Editing a Minibinder Against a Glyoxalase-Family Protein

The target was glyoxalase/bleomycin resistance protein/dioxygenase:3-demethylubiquinone-9 3-methyltransferase.

Target sequence: MQLANYLFFTTQCEAALDFYTRCGLGRVTALMRHGDHGVPLACEGMRGKVMHSRFEGPGLLFFASDNHDAEPMRGSAHMLILDNRATTDRLFTALADGGEITTHLAVQPWGSYYGKLTDRFGVQWMLDCLSQTAV

Starting minibinder sequence: NNPFAVDLEQASAAQLKGMIKFLRELLRMARKAKAEGDDKIMDAIVRRMLRQLLKNLTGGAEEFKRALEKNESVIEILEKFIRYLQRQLKKVQ

Here is the predicted structure of the unmutated complex.
């Protein structure tokens, strides 16, 4: 049994992937577009949008596409587990740009260096740093 | 029910060429995943994209829809489909 994560956007998948690349999460390793097969689409507004993509980074893999009837991403988050506070600070700040911080990145009451945000595309992220020297 | 579905017996040369190019890219992805020996997820994704294309097609497409339903090799399905489209393309040129 294998688990694969598949993110659905309505029209902004490529912009989101470009954003995650600039944040330093990884790179797009495969991309195919709606309408590349040359036949008419039921929704021509989707032509050139992402039919399928693969995004990869260190310890990170997901698929993503555009779907005109995609539901908003709610009730779930991607948790990034990190071992370097400086990297955690940089990624949190970069991912939060144009989005909303829902828990500020800090040492939390339970002792973790942790923060939570919703990015500009509606994707939720949790960052948790496992540094032994979290002082 | 796509009202813009393409009958493969009536498809234009441009449509046939576009489909062949698209299927060759799917075939490249499937062959790479098989050569790497471990990506069952990629096989499922290629099958999904092939099903999505086939929903937009009528005429000679039924053989390939049945092959997917029978869980035949995605590489063999893609190879057969490309050959079928190449034959159709030759008829309209």
């Amino acid at each position: 049994m294998q688990l694969a994560n598949y993110l659905f956007f309505t029209t902004q998948c490529e912009a989101a992937l470009d954003f995650y690349t600039r944040c330093g999460l990884g790179r797009v390793t495969a991309l195919m577009r709606h309408g590349d097969h040359g036949v008419p689409l039921a929704c021509e507004g989707m032509r050139g949008k992402v039919m399928h993509s693969r995004f990869e980074g260190p310890g990170l893999l997901f698929f993503a596409s555009d779907n005109h009837d995609a539901e908003p991403m709610r009730g779930s988050a991607h948790m990034l587990i990190l071992d370097n506070r400086a990297t955690t600070d940089r990624l949190f700040t970069a991912l939060a740009d144009g989005g909303e911080i829902t828990t500020h990145l800090a040492v939390q009451p339970w002792g973790s260096y942790y923060g939570k945000l919703t990015d500009r595309f509606g994707v939720q992220w949790m960052l948790d740093c496992l540094s032994q020297t979290a002082v | 029910n796509n009202p813009f579905a393409v009958d493969l017996e009536q498809a234009s040369a441009a449509q046939l060429k576009g489909m062949i190019k698209f299927l060759r890219e799917l075939l490249r992805m499937a062959r790479k995943a098989k050569a790497e020996g471990d990506d069952k997820i990629m096989d499922a994704i290629v099958r999904r994209m092939l099903r999505q294309l086939l929903k937009n097609l009528t005429g000679g497409a039924e053989e390939f829809k049945r092959a997917l339903e029978k869980n035949e090799s995605v590489i063999e399905i893609l190879e057969k489909f490309i050959r079928y489209l190449q034959r159709q393309l030759k008829k309209v040129q």

All structures and binding effects described here were predicted by a model, and experiments might show something different.

1. F4Y was predicted to be deleterious relative to the starting design, which remained the parent. F4, in the binder's N-terminal loop, had rested against target P40 and A42. Tyrosine kept the ring and added a hydroxyl, possibly an awkward extension beside these small nonpolar residues. The candidate could not be placed reliably on the target, so its new contacts were unknown.

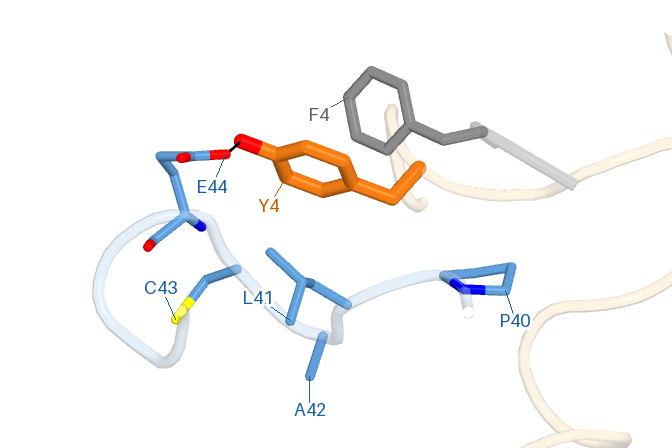
F4Y near target P40, L41 and A42, with the old side chain in gray, the new one in orange and target residues in blue. Dashes in these pictures mark polar contacts in a single prediction; only those that persist from model to model count as bonds in the text.

2. Q15N + K40S + I41S + L53I reduced predicted binding and left the binding geometry uncertain. Binder Q15 and K40 had been peripheral, whereas I41 in helix 2 had met target Q2, A4 and F63, and L53 had met target H37 and V39. Replacing I41 with a small polar serine was a plausible cause, although the edits could not be separated.

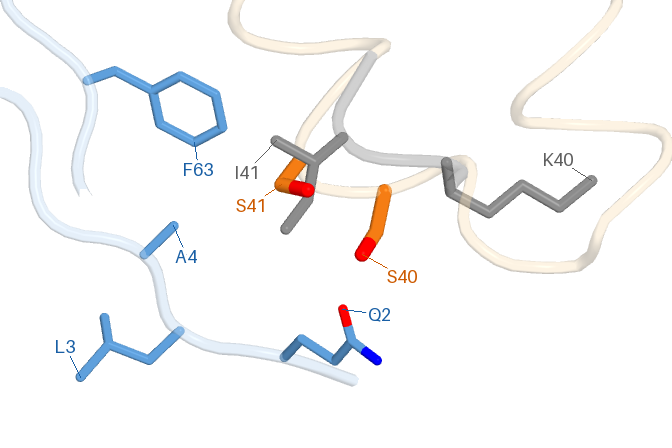
I41S and K40S near target Q2, A4 and F63.

3. With V6F + M19R + D38N + N56V, predicted binding was greatly reduced, and no dependable complex emerged. Binder V6 had lain against target V39 and P40, while M19 in helix 1 had contacted target H37 and V39. A bulky ring and a positive charge may both have suited this loop poorly. Binder D38 and N56 had only grazed the target.

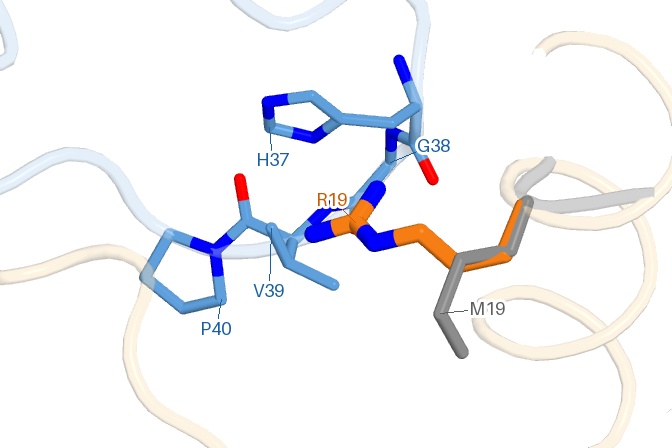
M19R, laid onto the parent's pose, near target H37, G38, V39 and P40.

4. M19F + K40R + Q52L + L53K was predicted to be strongly deleterious. Binder M19 and L53 had both touched target H37 and V39, Q52 had touched target M51, and K40 had lain at the edge. A rigid ring at 19 and a charge at 53 could each have disturbed the fit around the valine, but the candidate's position was too uncertain to tell.

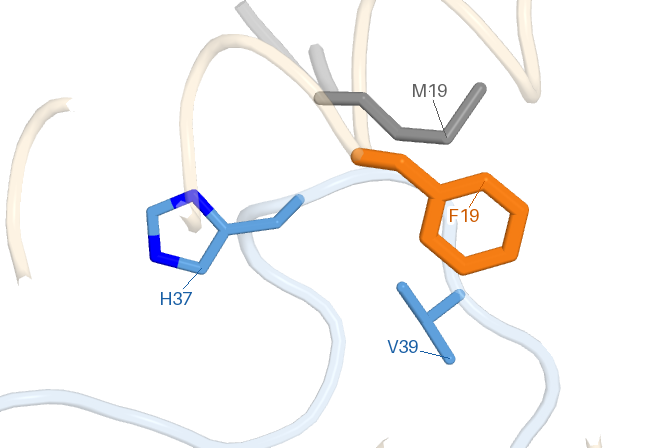
M19F beside target H37 and V39.

5. I45L reduced predicted binding. In helix 2 of the parent, I45 had fitted against the rings of target H52 and F63. Leucine has the same size and similar hydrophobicity but branches one carbon farther from the backbone. The candidate lacked a well-defined binding mode, suggesting that shape mattered here as well as nonpolar character.

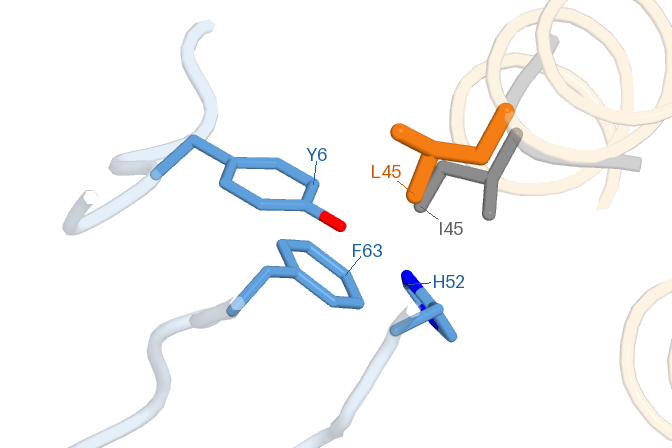
I45L among target Y6, H52 and F63.

6. Predicted binding was sharply reduced by M19E, and the model no longer settled on an arrangement. Binder M19 had formed a backbone-to-backbone hydrogen bond with target H37 and leaned against H37 and V39. Glutamate could in principle keep that bond, so the likelier problem was a charge, costly to strip of water, replacing a nonpolar side chain.

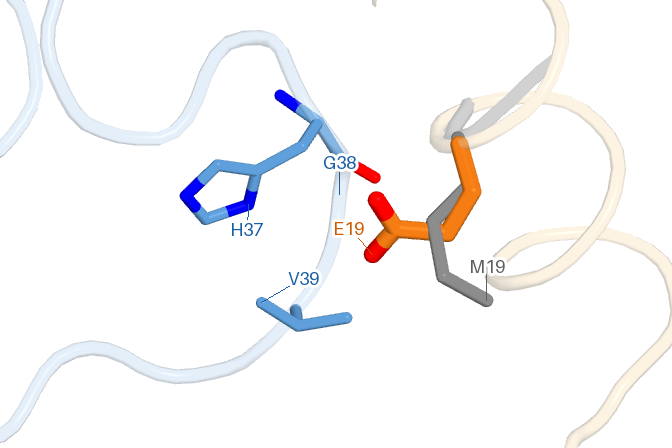
M19E, superimposed on the parent's pose, beside target H37, G38 and V39.

7. V6I + F22Q + E25Y + I41F was predicted to be highly deleterious, with no trustworthy placement. Binder F22 had spanned target M32, D36, H37 and M51, and glutamine offered those methionines less nonpolar surface. The other edits enlarged binder side chains facing target V39 and P40 (position 6), M32 (25), and A4 and F63 (41). Lost contact and crowding were both possible explanations.

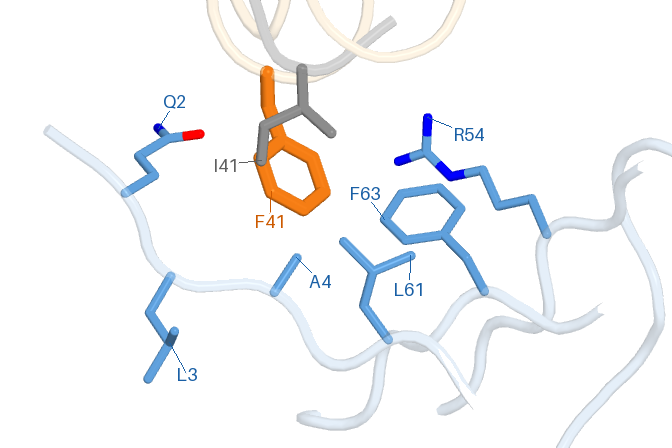
I41F near target Q2, A4, R54, L61 and F63.

8. L26F + I41V + I45V + L53A greatly reduced predicted binding. The edits in helix 2 shortened binder side chains that had reached target F63, H52 and the H37–V39 loop, while L26F put a larger group where leucine had met target M32. The complex was poorly defined. Keeping these positions nonpolar was not enough, perhaps because the shorter side chains left gaps.

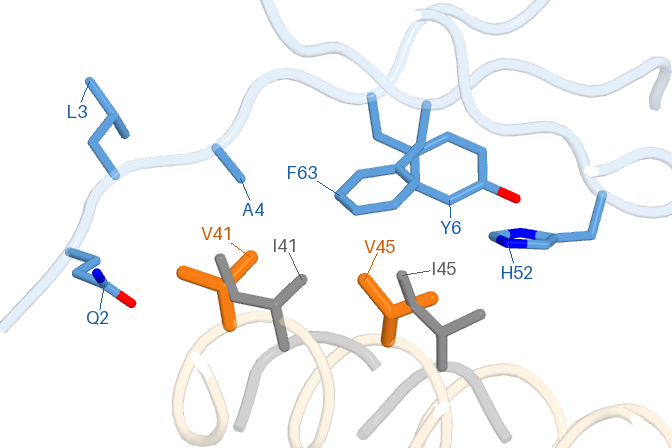
I41V and I45V near target A4, Y6, H52 and F63.

9. L53M was predicted to be neutral and was not carried forward. Like leucine, the binder's new methionine lay against target H37 and V39. A flexible nonpolar side chain of similar volume apparently served equally well at this position in helix 2.

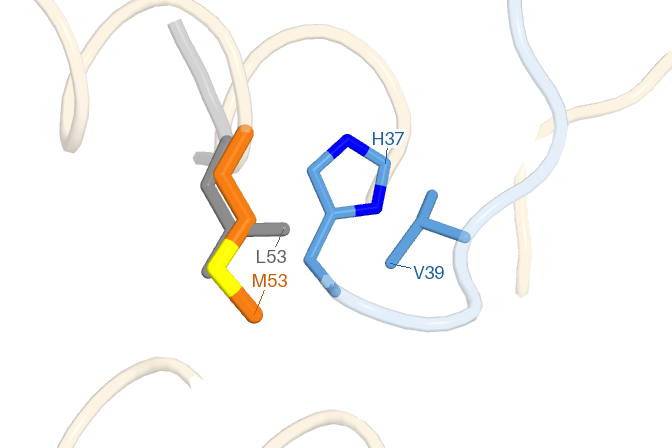
L53M beside target H37 and V39.

10. For D38G, predicted binding was reduced and the docking became uncertain. Binder D38 had only brushed target Q2, so contacts did not explain the result. Glycine makes the backbone more flexible and may have destabilized helix 2, which carried much of the interface.

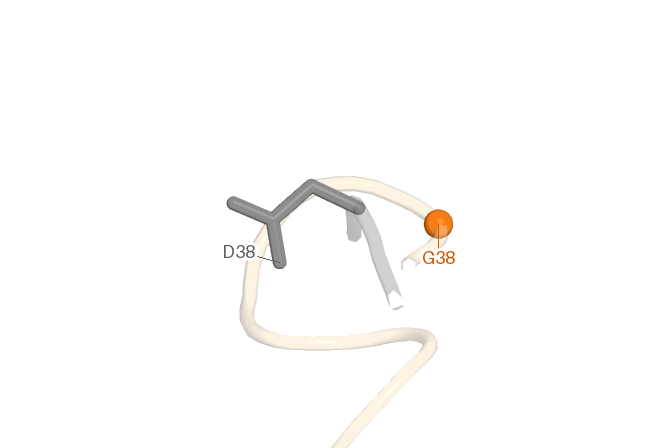
D38G, with no target residue close enough to be drawn.

11. E25D + D38A + I41L + L53Y was predicted to be severely deleterious. The edits shortened the binder residue touching target M32, removed a peripheral charge near target Q2, altered the branching against target A4 and F63, and brought a large ring to the position facing target H37 and V39. Without a credible complex, none could be singled out.

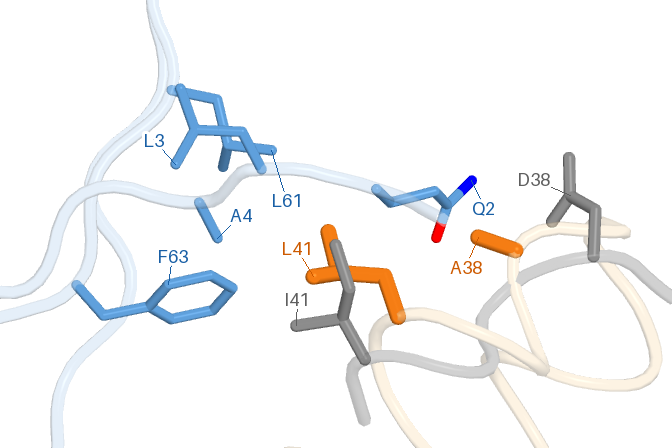
I41L and D38A near target Q2, A4, L61 and F63.

12. V6Y + F22D + I41S + M42D left predicted binding much reduced and the orientation unresolved. Binder F22 had contacted target D36 as well as M32 and M51, so aspartate risked both charge repulsion and lost nonpolar contact. The candidate also gave up isoleucine against target F63, enlarged the residue beside target P40, and charged binder position 42, which had scarcely reached target R54.

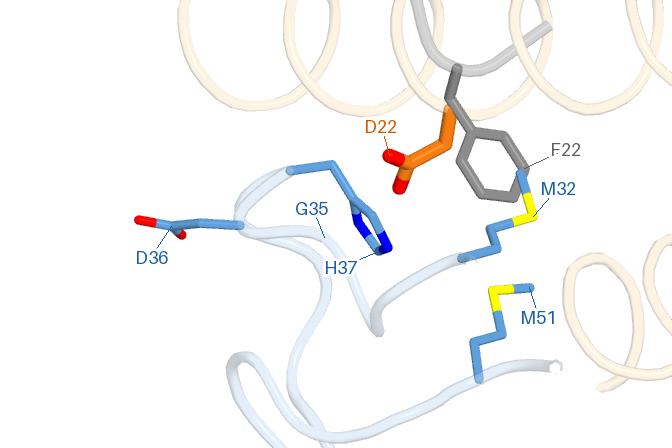
F22D near target M32, D36, H37 and M51.

13. F4N greatly improved predicted binding, and this candidate became the parent. The binder's asparagine kept contact with target P40 but not A42. Meanwhile, binder N2 gained a hydrogen bond to the backbone of target P40, and binder M42 and I45 reached target F63 and Y6, respectively. Taken with F4Y, this suggested that a small polar residue let the terminal loop and helix 2 settle better than an aromatic one did.

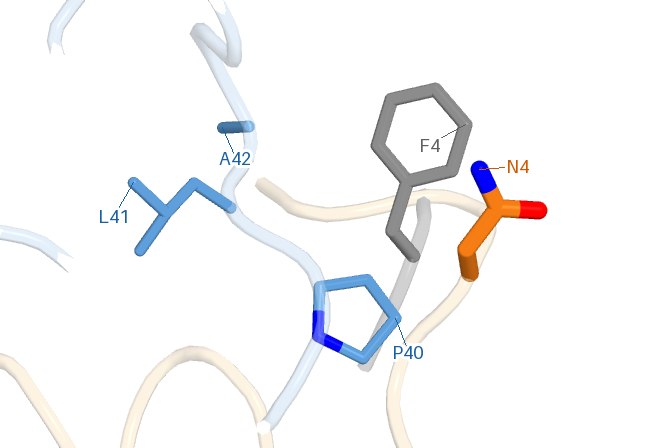
F4N beside target P40, L41 and A42.

14. R48F was predicted to be strongly deleterious. From helix 2, binder R48 had hydrogen-bonded to target Y6 and the backbone of M51. Phenylalanine cannot make such side-chain bonds and held no persistent contact. The binder's N2, N4 and V6 also lost contacts with the target's V39–P40 segment, and new ones from K21, F22 and N56 did not compensate. The arginine appeared to be a polar anchor.

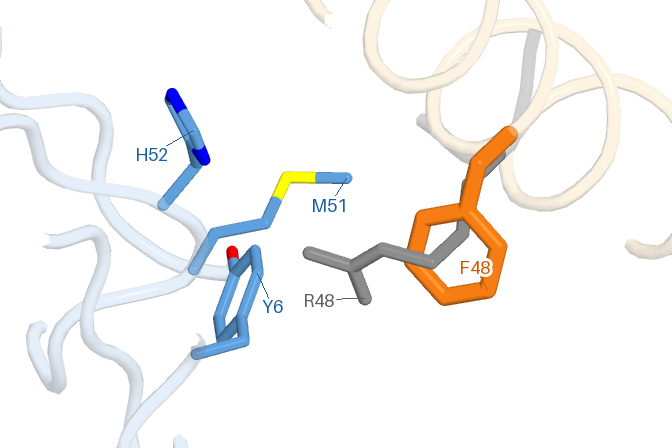
R48F near target Y6, M51 and H52.

15. With M49L, predicted binding was essentially unchanged, and the parent was retained. The binder's shorter leucine kept target M51 and H52 but lost M32, while binder K21, F22 and L53 gained contacts along the target loop. The N-terminal contacts lost with R48F disappeared here too, without penalty, which pointed to the arginine itself as the important loss in that candidate.

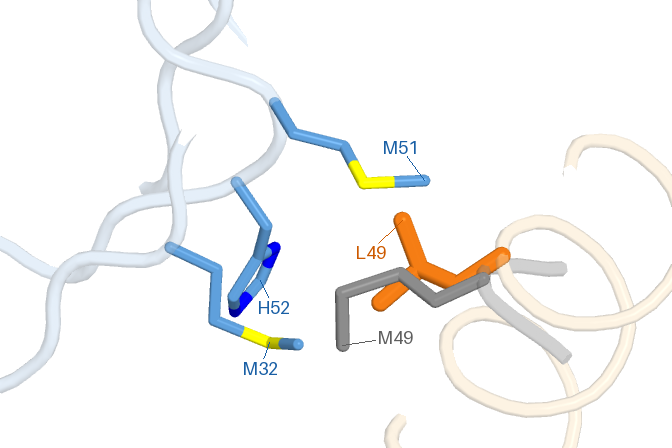
M49L near target M32, M51 and H52.

16. F22L + D38E + M49L + N56A was predicted to be beneficial and gave the next parent. Binder L22 kept target M51 and met V39, giving up M32, D36 and H37. A56 nestled against target P40 and L41, which asparagine had only skimmed, and E38 lightly touched target Q2 and R54. Binder M19 and L57 gained P40 and K21 gained H37, while N-terminal contacts, including the N2 hydrogen bond, were lost. Smaller side chains may have let the target loop approach the helices. M49L alone had been neutral, so the gain probably involved the other edits.

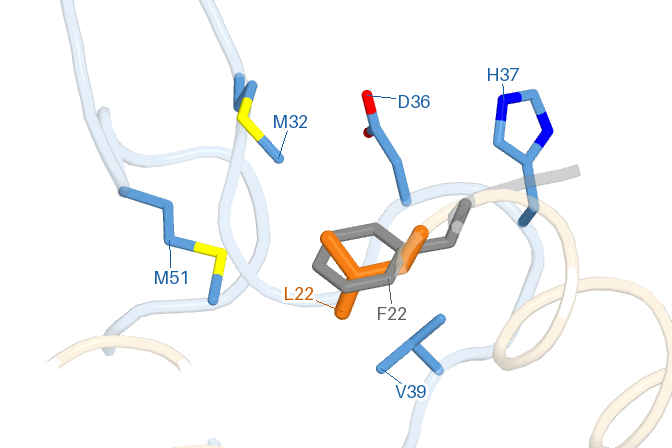
F22L near target M32, D36, H37, V39 and M51.

17. V6I + L26R + I41M + L53Y greatly reduced predicted binding, and the candidate had no convincing position on the target. Binder L26 had contacted target M32, a poor partner for a charged arginine. V6 had met target P40, I41 had met target Q2 and A4, and L53 had been marginal. Every candidate altering I41 had fared worse than its parent, though always with other edits present.

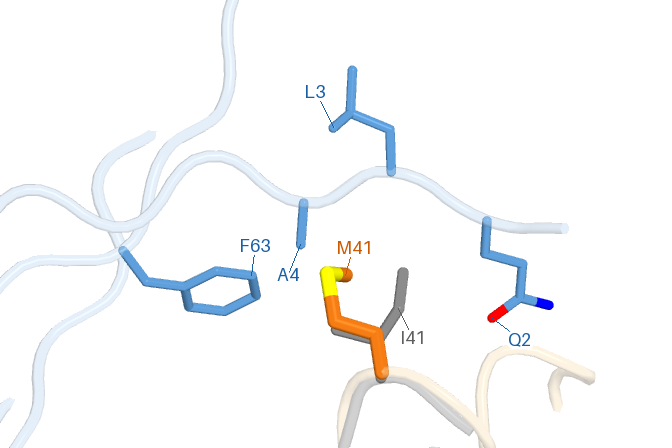
I41M, laid onto the parent's pose, near target Q2, A4 and F63.

18. Predicted binding was improved by E25Q + K40E + Q52I + Q88E, and all four edits were carried forward. Binder position 52 traded a hydrogen bond to target N67 for contact with target H34 and M51, surfaces suited to isoleucine. Q25 still touched target M32, E40 remained peripheral, and E88 in helix 4 made no lasting contact. Binder R48 gained a hydrogen bond to target S65 and L53 closed on target V39, although L22 lost M51. Q52I made the clearest local change, but its contribution was not isolated.

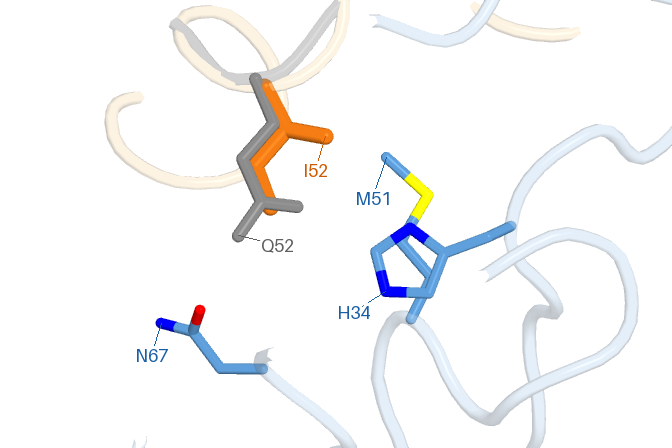
Q52I near target H34, M51 and N67.

19. K70R was predicted to be neutral, so the parent stood. Neither lysine nor arginine at this site in binder helix 3 had sustained contact with the target, and the charge was preserved. Small gains elsewhere, between binder E40 and target Q2 and between binder R48 and target Y6, brought no clear advantage.

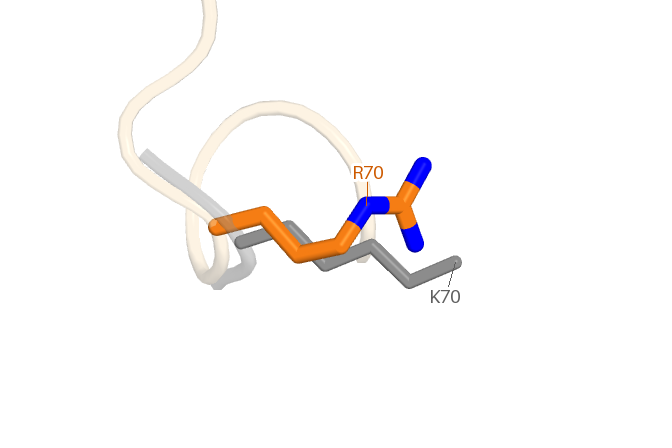
K70R, with no target residue near enough to be shown.

Candidate 18 was the best design overall. It carried F4N + F22L + E25Q + D38E + K40E + M49L + Q52I + N56A + Q88E, had a confidently modelled interface, and showed greatly improved predicted binding over the start.

Final sequence: NNPNAVDLEQASAAQLKGMIKLLRQLLRMARKAKAEGEDEIMDAIVRRLLRILLKALTGGAEEFKRALEKNESVIEILEKFIRYLQRELKKVQ

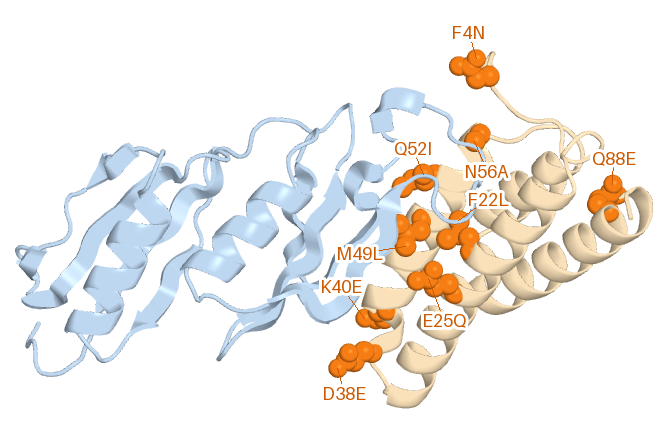
The final complex, with the target in pale blue, the binder in pale orange and side chains that differ from the start as orange spheres.

The predictions favored a mainly nonpolar binding face with a polar anchor. In binder helix 2, that anchor was R48, hydrogen-bonded to target Y6, S65 and the M51 backbone. Around it, I41 and I45 covered target A4, Y6, H52 and F63, while L49 and I52 met target M51 and the neighboring histidines. From helix 1, Q25, L26 and M29 contacted target M32. The target's V39–A42 loop was matched by nonpolar binder residues V6, M19, L22, L53, A56 and L57, with K21 beside target H37. Leucine and methionine were interchangeable at binder positions 49 and 53, and asparagine was much preferred to an aromatic ring at 4.

Single edits argued against tyrosine at binder position 4, a negative charge at 19, glycine at 38, leucine at 45 and phenylalanine at 48. Less directly, the combined edits suggested keeping I41 and avoiding charges or large rings at 22, 26 and 53.